# A minibinder against a fungal LCCL domain protein

The target was an LCCL domain-containing protein from the fungal family Orbiliaceae, and the sequence used may be just one domain of it. The site consisted of a helix with a prominent tryptophan and, beside it, a hydrophobic stretch of loop and strand.

Target sequence: MSAPSDMTVANITGKYAMNSKGCKNTDEILKGQGIGWGKRTALSVAPVTITITQTKPADGSAEVLQVESVALKVISSSETIILDGETRKSVHPLWGNITLSAKKIKIADISAETLKEGPWLGEEVIEVIAENETDVKSAKWTAVQIWGFQTINGEHRYFRRVRLTHSGEPIDGHMLYDYSPIDA

Starting minibinder, 68 residues: DDEENENEMIIRFPDGHELVIDIRPLTPEQLLIFLEFLVRLLEKWPKNPSVEGFKAEVEKFMRENFGL

Backbone model:
């Protein structure tokens, strides 16, 4: 499902269902993040829907994303992401202890060529950087994600690119989403 | 791009084996119940070393809950 043709990262409020056929290297990225076969397979067979509410406070403080993720009735998470670029600790049900930062950046400021592939629509994208924090049993990793919109098969689509840096060669992947309005 | 009427679900194991699960007999409600079971089984699976053990659990669930 296409998002509205004028939607940009100025407001990404909506429901987004992951379109597995439009994704690339998601299993490889999860494996590089230390996620075991059982959980990776569970994620591949469960429909995942995220609901994002983006708010712009009237007092001029940084925009906030409220992200609700659901895989069937079994796996859910709720995250608050502040788009101020500050690094914050978080505990994620899948990744455990991580640090996360997020901010809007201009497309020209995207750090890696594989993350720039597109074209990205609009003037800005959302950059999200996550790292695992302290697990001596898991290899250290950093995931840089770019969230925004691209034209995919002639459709205006919510799209994420990911570059994972870990103990091996970096892994590049992407995720495609089907949009629906929150009231739908 | 959506082939929602797929007749089979495929689970690919690390050793290269594939388990094919026939979901044609399931109603939409039964499919949701089955998917919930499958997700829970997969989350705990690191303790079962074999495709055959996993398959047996799936077959047992289908028999006991759906008569299949």
């Amino acid at each position: 499902m296409s998002a509205p043709s004028d939607m940009t990262v100025a407001n990404i409020t909506g429901k987004y269902a992951m379109n597995s056929k439009g994704c690339k290297n998601t299993d490889e990225i999860l494996k590089g993040q230390g996620i075991g076969w059982g959980k990776r397979t569970a994620l591949s067979v469960a429909p995942v829907t995220i609901t994002i509410t983006q708010t712009k406070p009237a007092d001029g403080s940084a925009e906030v994303l409220q992200v609700e993720s659901v895989a069937l009735k079994v796996i859910s998470s709720s995250e608050t992401i502040i788009l101020d670029g500050e690094t914050r600790k978080s505990v994620h049900p899948l990744w455990g202890n991580i640090t996360l930062s997020a901010k809007k950046i201009k497309i020209a400021d995207i750090s890696a060529e594989t993350l720039k592939e597109g074209p990205w629509l609009g003037e800005e994208v959302i950059e999200v950087i996550a790292e695992n924090e302290t697990d001596v049993k898991s290899a250290k990793w950093t995931a840089v994600q770019i969230w925004g919109f691209q034209t995919i098969n002639g459709e205006h689509r919510y799209f994420r690119r990911v570059r994972l840096t870990h103990s091996g060669e970096p892994i590049d992947g992407h995720m495609l989403y089907d949009y629906s309005p929150i009231d739908a | 791009d959506d082939e929602e009427n797929e007749n089979e679900m495929i689970i690919r194991f690390p050793d290269g084996h594939e388990l094919v699960i026939d979901i044609r007999p399931l109603t939409p409600e039964q499919l949701l119940i089955f998917l919930e079971f499958l997700v829970r089984l997969l989350e705990k699976w690191p303790k079962n070393p074999s495709v055959e053990g996993f398959k047996a659990e799936v077959e047992k669930f289908m028999r006991e809950n759906f008569g299949l």

Every structure and binding outcome here was computed, and none was measured in an experiment.

In the starting model, the binder's first strand lay against target Trp37, while its first helix reached across target Ala42 toward Val74 and Ile75. Each mutant was made from the running best, the top design up to that point, and compared with it.

## The binder's first helix and strand

The first mutant combined p.Glu36Lys and p.Val39Leu in the helix. Binder Glu36 had rested on target Val74, and Val39 on target Ala42, Val74 and Ile75. When both mutations were made, predicted binding went down. The mutant could not be placed reliably, so no contacts explained the loss, and the start remained the running best.

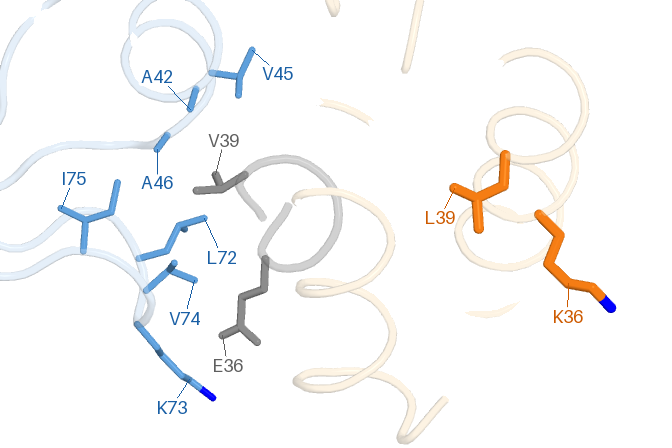
Mutations p.Glu36Lys and p.Val39Leu overlaid on the earlier pose, with old side chains gray, new ones orange, and target residues, including Ala42, Val74 and Ile75, blue. Only one of the repeated predictions is pictured each time, with dashes for its possible hydrogen bonds; the discussion ignores those that don't recur across predictions.

Next came p.Glu36Tyr with p.Leu38Tyr, replacing the glutamate on target Val74 and a leucine that grazed target Val45. With these tyrosines, the binder was predicted to grip the target worse. Its position was uncertain. The rings may have been too bulky, but neither was tested alone.

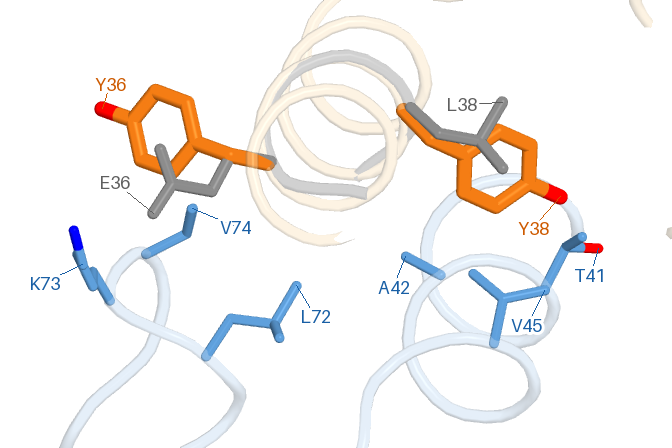
Mutations p.Glu36Tyr and p.Leu38Tyr overlaid on the earlier pose, near target Val45 and Val74.

Another mutant paired p.Asp1Gln, at a terminus with no lasting target contact, and p.Ile11Trp, where the strand leaned on target Trp37 and Thr41. The prediction placed it below the running best, without a dependable pose. Crowding by tryptophan seemed the likelier cause, although the mutations were not separated.

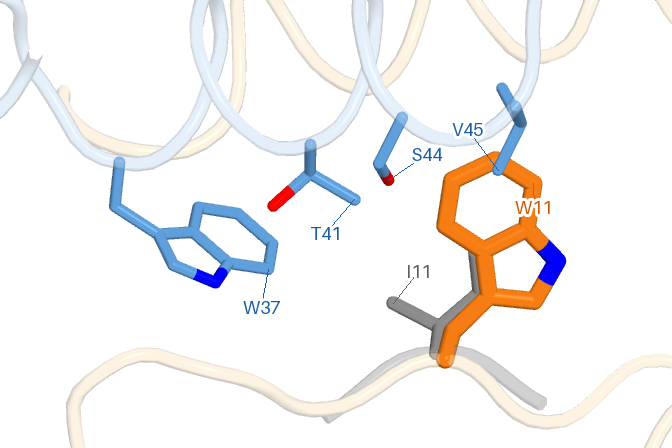
Mutation p.Ile11Trp overlaid on the earlier pose, near target Trp37 and Thr41.

Just past the strand, p.Pro14Lys replaced a loop proline that lay against target Trp37. In terms of predicted binding, this was a step backward. No clear binding arrangement emerged. A flexible, charged chain was plausibly a poorer partner for the tryptophan than proline's rigid ring.

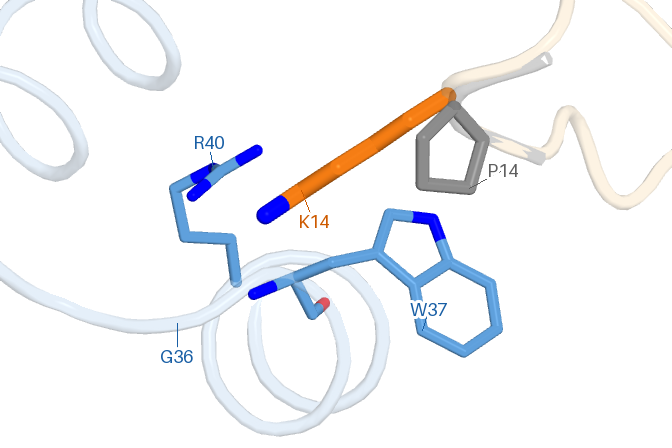
Mutation p.Pro14Lys overlaid on the earlier pose, beside target Gly36, Trp37 and Arg40.

Next door, p.Phe13Leu changed a strand residue that also touched target Trp37. The binder carrying it underperformed the running best in modelled binding. Its placement was unresolved, so the loss of aromatic packing was only a possible explanation.

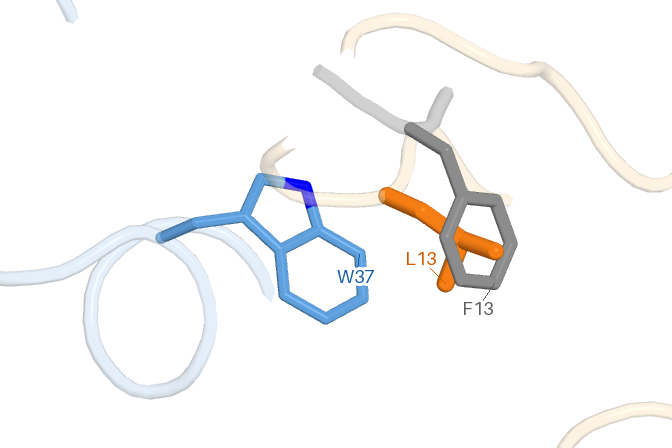
Mutation p.Phe13Leu overlaid on the earlier pose, beside target Trp37.

## The binder's helix and the loop after it

Mutation p.Pro46Asp changed a loop residue that had no stable contact with the target. When it was made, predicted binding went up sharply, and this mutant became the running best.

Binder Asp46 sat against target Gly38 and hydrogen-bonded to the backbone of target Trp37 and Gly38. Those residues began the target helix. The first turn of a helix has unpaired backbone NH groups and a partial positive charge, so a short, negative side chain probably served as a cap. Elsewhere, binder Leu35 gained contact with target Lys73, while binder Val39 left target Ile75.

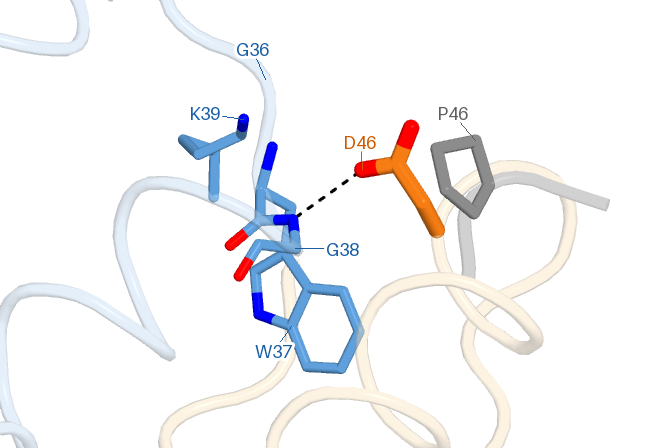
Mutation p.Pro46Asp beside target Gly36, Trp37, Gly38 and Lys39.

Onto that design went p.Glu43Ile and p.Trp45Tyr, both in the helix. Binder Glu43 had no persistent partner on the target, and Trp45 by then only brushed target Trp37. With the pair, the binder was predicted to grip better, and both mutations were carried forward.

Ile43 packed against target Ile75, while Tyr45 stayed peripheral. Binder Val39 regained target Ile75, binder Glu36 and Arg40 settled on target Val74, and binder Leu35 lost target Lys73. A broader hydrophobic contact could account for the gain, but neither mutation could be credited alone.

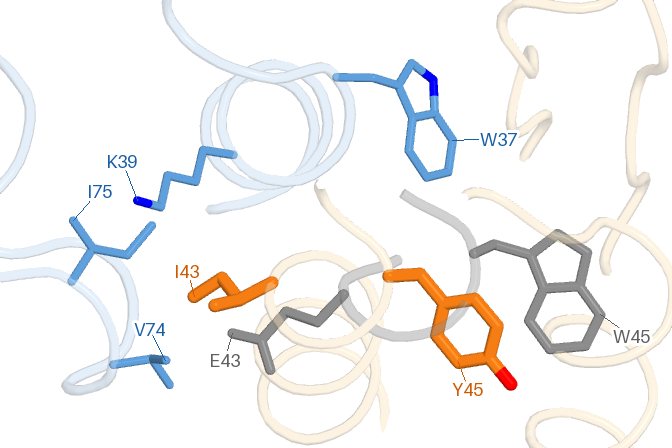
Mutations p.Glu43Ile and p.Trp45Tyr with target Trp37, Lys39, Val74 and Ile75.

Mutation p.Leu42Phe enlarged a helix residue nestled among target Trp37, Gly38, Thr41 and Ala42. The calculation placed it below the running best. The ring kept those partners and added target Val45, but binder Met9, Ile11 and Glu36 lost target Val45, Thr41 and Val74, respectively. The extra bulk apparently disturbed the surrounding fit.

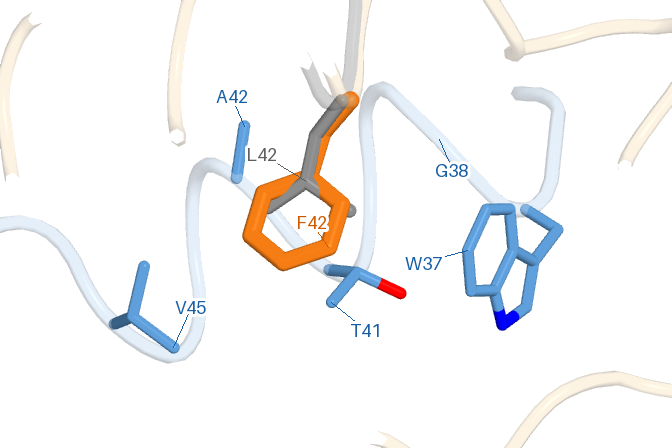
Mutation p.Leu42Phe among target Trp37, Gly38, Thr41, Ala42 and Val45.

Earlier in the helix, p.Leu35Lys replaced a leucine that by then only skimmed target Val45 and Leu72. For predicted binding, this was an improvement, and the mutant became the running best. Lysine touched the same residues just as lightly, while binder Leu38 came to rest on target Val45. A polar residue may have suited this edge, though its own contacts did not explain the gain.

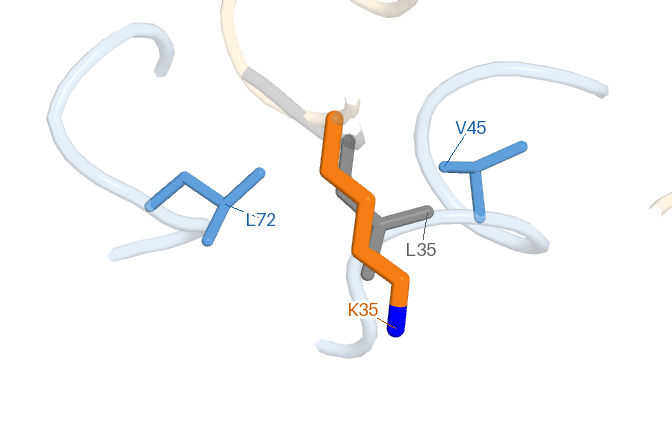
Mutation p.Leu35Lys near target Val45 and Leu72.

## Around the first turns of the target helix

The next mutant joined p.Phe13Leu to p.Asp46Glu. Binder Phe13 lay on target Trp37, while Asp46 now touched target Gly36 and hydrogen-bonded to the backbone of target Trp37, Gly38 and Lys39. The binder carrying both fell far short of the running best in predicted binding.

Leu13 still met target Trp37. Glu46 formed a salt bridge with target Lys39 but lost the hydrogen bonds to Trp37, from which binder Ile11 and Pro49 also withdrew. The longer acid probably capped the helix less well, though the strand mutation, unfavorable earlier, may have contributed.

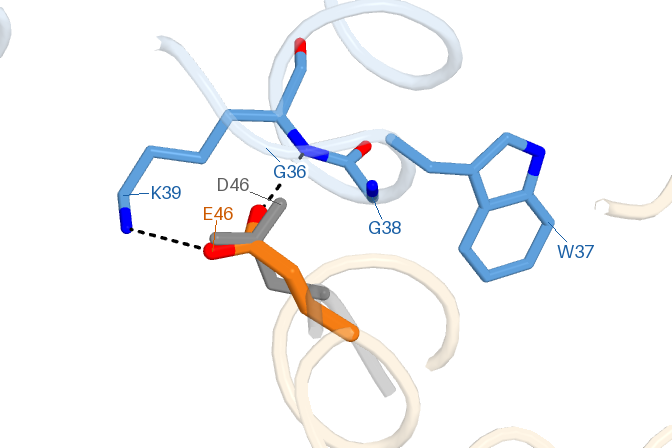
Mutation p.Asp46Glu beside target Gly36, Trp37, Gly38 and Lys39.

Mutation p.Leu42Met returned to the leucine seated on target Trp37, Gly38, Thr41 and Ala42. When it was made, expected binding went down. Methionine traded target Trp37 for Val45, and binder Ile11 and Leu38 lost target Thr41 and Val45, respectively. As with phenylalanine, a longer reach seemed to cost the neighbors their packing.

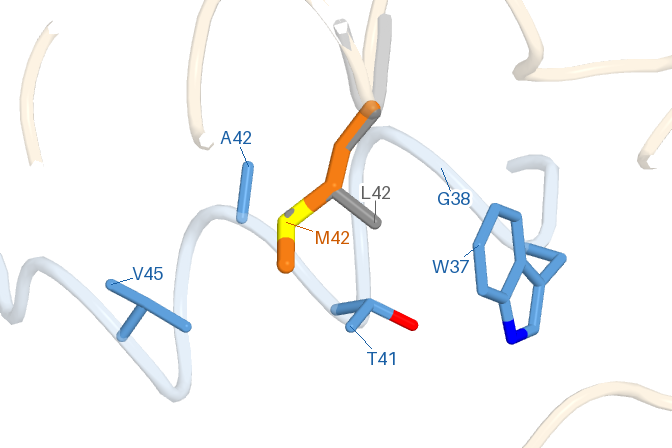
Mutation p.Leu42Met with target Trp37, Thr41, Ala42 and Val45.

Then p.Leu42His and p.Asp46Tyr replaced that same leucine and the aspartate bonded to the target helix's first turn. With both, the binder was predicted to grip far worse, and it had no trustworthy pose. A polar ring in a hydrophobic seat and a missing cap could each have mattered.

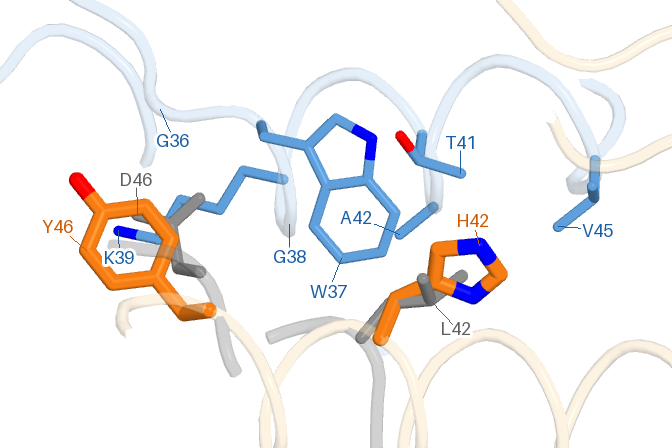
Mutations p.Leu42His and p.Asp46Tyr with target Trp37, Gly38, Lys39 and Ala42.

## The target's hydrophobic strand and neighboring helix

Mutation p.Glu36Lys, this time alone, reversed the charge of the helix residue resting on target Val74. The prediction put it about level with the running best, and it was not kept. Lysine touched target Val74 and Leu72, suggesting that the side chain's carbon stem mattered more than its charge. That cast suspicion on p.Val39Leu in the first mutant, although the background had since changed.

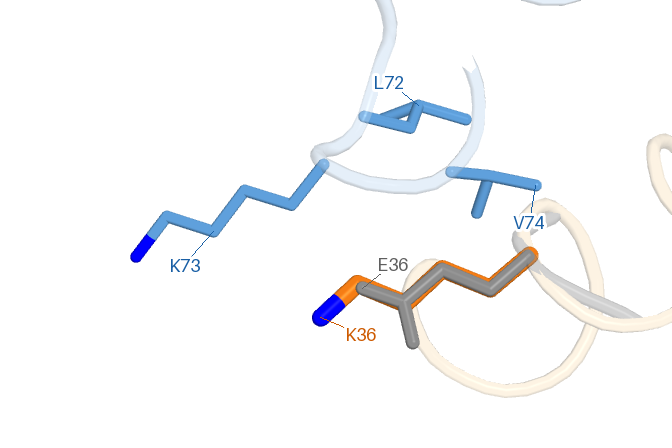
Mutation p.Glu36Lys near target Leu72, Lys73 and Val74.

Mutation p.Asp46Thr put a small, neutral side chain where aspartate had bonded to the backbone of target Trp37, Gly38 and Lys39. In terms of predicted binding, it was a large step backward. Threonine kept hydrogen bonds to target Gly38 and Lys39, but none to Trp37. A hydroxyl presumably could not replace the carboxylate's charge and span.

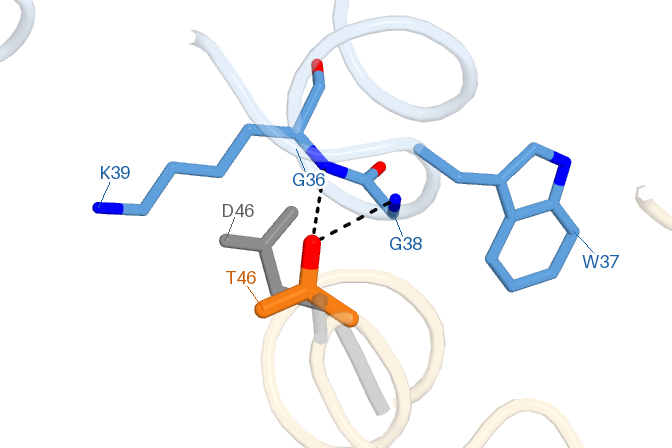
Mutation p.Asp46Thr beside target Gly36, Trp37, Gly38 and Lys39.

At the same contact with the target backbone, p.Asp46Trp introduced a large aromatic group. This binder greatly underperformed the running best in modelled binding. The tryptophan merely grazed target Gly38, with no hydrogen bonds, while binder Ile11 lost target Thr41 and binder Leu42 lost target Gly38. The ring offered the backbone no good acceptor and probably unsettled nearby packing.

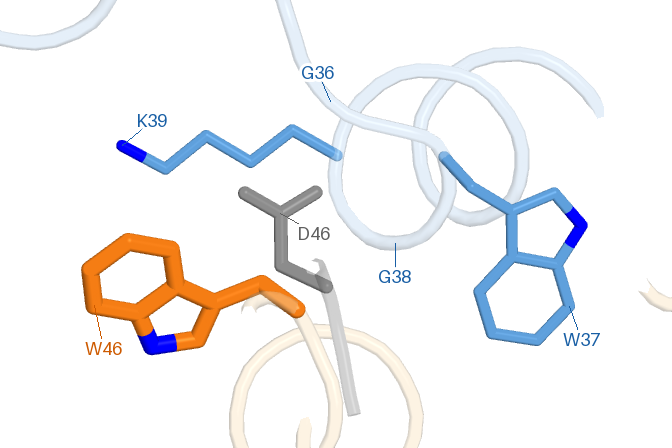
Mutation p.Asp46Trp beside target Gly36, Trp37, Gly38 and Lys39.

Another mutant combined p.Val39Phe, at the valine on target Ala42, Val74 and Ile75, with p.Asp46Gln at the helix cap. When both were made, predicted binding dropped steeply.

Phe39 additionally reached target Leu43, Ala46 and Ala71, and Gln46 bonded to the backbone of target Gly38 and Lys39 but not Trp37. Binder Ile11 lost target Trp37, and binder Ile43 lost target Ile75. Losing aspartate may have been enough to explain the drop, leaving phenylalanine's effect unknown.

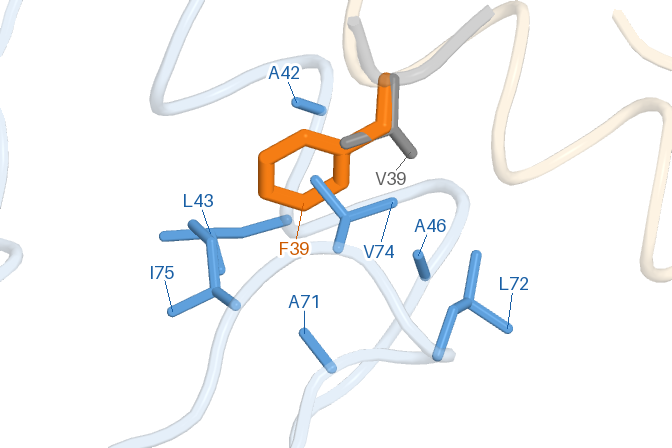
Mutation p.Val39Phe among target Ala42, Leu43, Ala46, Ala71, Val74 and Ile75.

Mutations p.Lys35Gly and p.Val39Ile changed the lysine skimming target Val45 and Leu72 and the valine on target Ala42, Val74 and Ile75. With them, the binder was predicted to grip far worse.

Gly35 only brushed target Leu72. Ile39 added target Ala46 and Leu72, but binder Met9 and Leu38 both lost target Val45. Glycine may have loosened the binder's helix, or isoleucine may have wedged the surfaces apart.

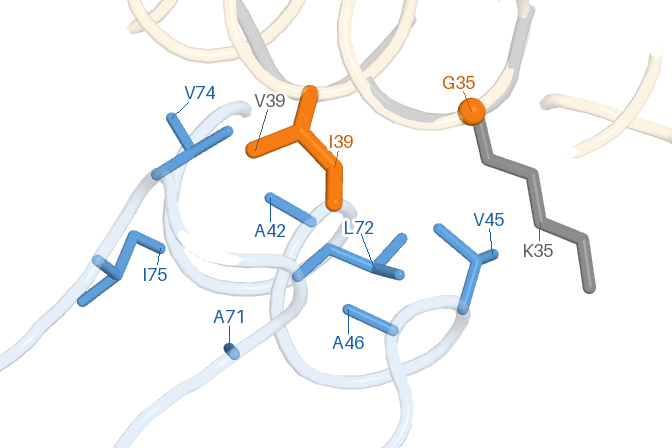
Mutations p.Lys35Gly and p.Val39Ile with target Ala42, Val45, Leu72, Val74 and Ile75.

## The whole interface

The best design overall carried p.Leu35Lys, p.Glu43Ile, p.Trp45Tyr and p.Pro46Asp. It was predicted to bind far better than the start, and its interface was modelled with confidence.

Final sequence: DDEENENEMIIRFPDGHELVIDIRPLTPEQLLIFKEFLVRLLIKYDKNPSVEGFKAEVEKFMRENFGL

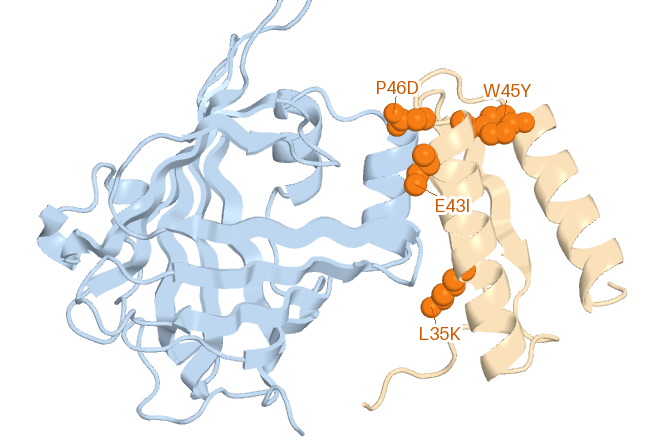
The final complex, with the target pale blue, the binder pale orange, and side chains that differ from the start as orange spheres.

Above all, the predictions favored aspartate at binder position 46, facing the backbone of target Trp37, Gly38 and Lys39. Every mutant that replaced it fared far worse, even the one that kept its charge.

Around target Trp37, they favored keeping the binder's hydrophobic Ile11, Phe13 and Pro14, alongside a backbone hydrogen bond from Arg12, with leucine preferred to phenylalanine or methionine at position 42. Toward target Val74 and Ile75, they favored the binder's compact Val39 and hydrophobic Ile43, the latter accompanied by Tyr45, though these positions were only changed in pairs. At the binder's edge, lysine beat leucine at position 35, and position 36 accepted either charge.

The predictions argued against adding bulk to the packed center and, less certainly, against glycine in the helix. Larger side chains at binder positions 39 and 42 often reached new target residues, but in those mutants their neighbors lost contact and predicted binding fell.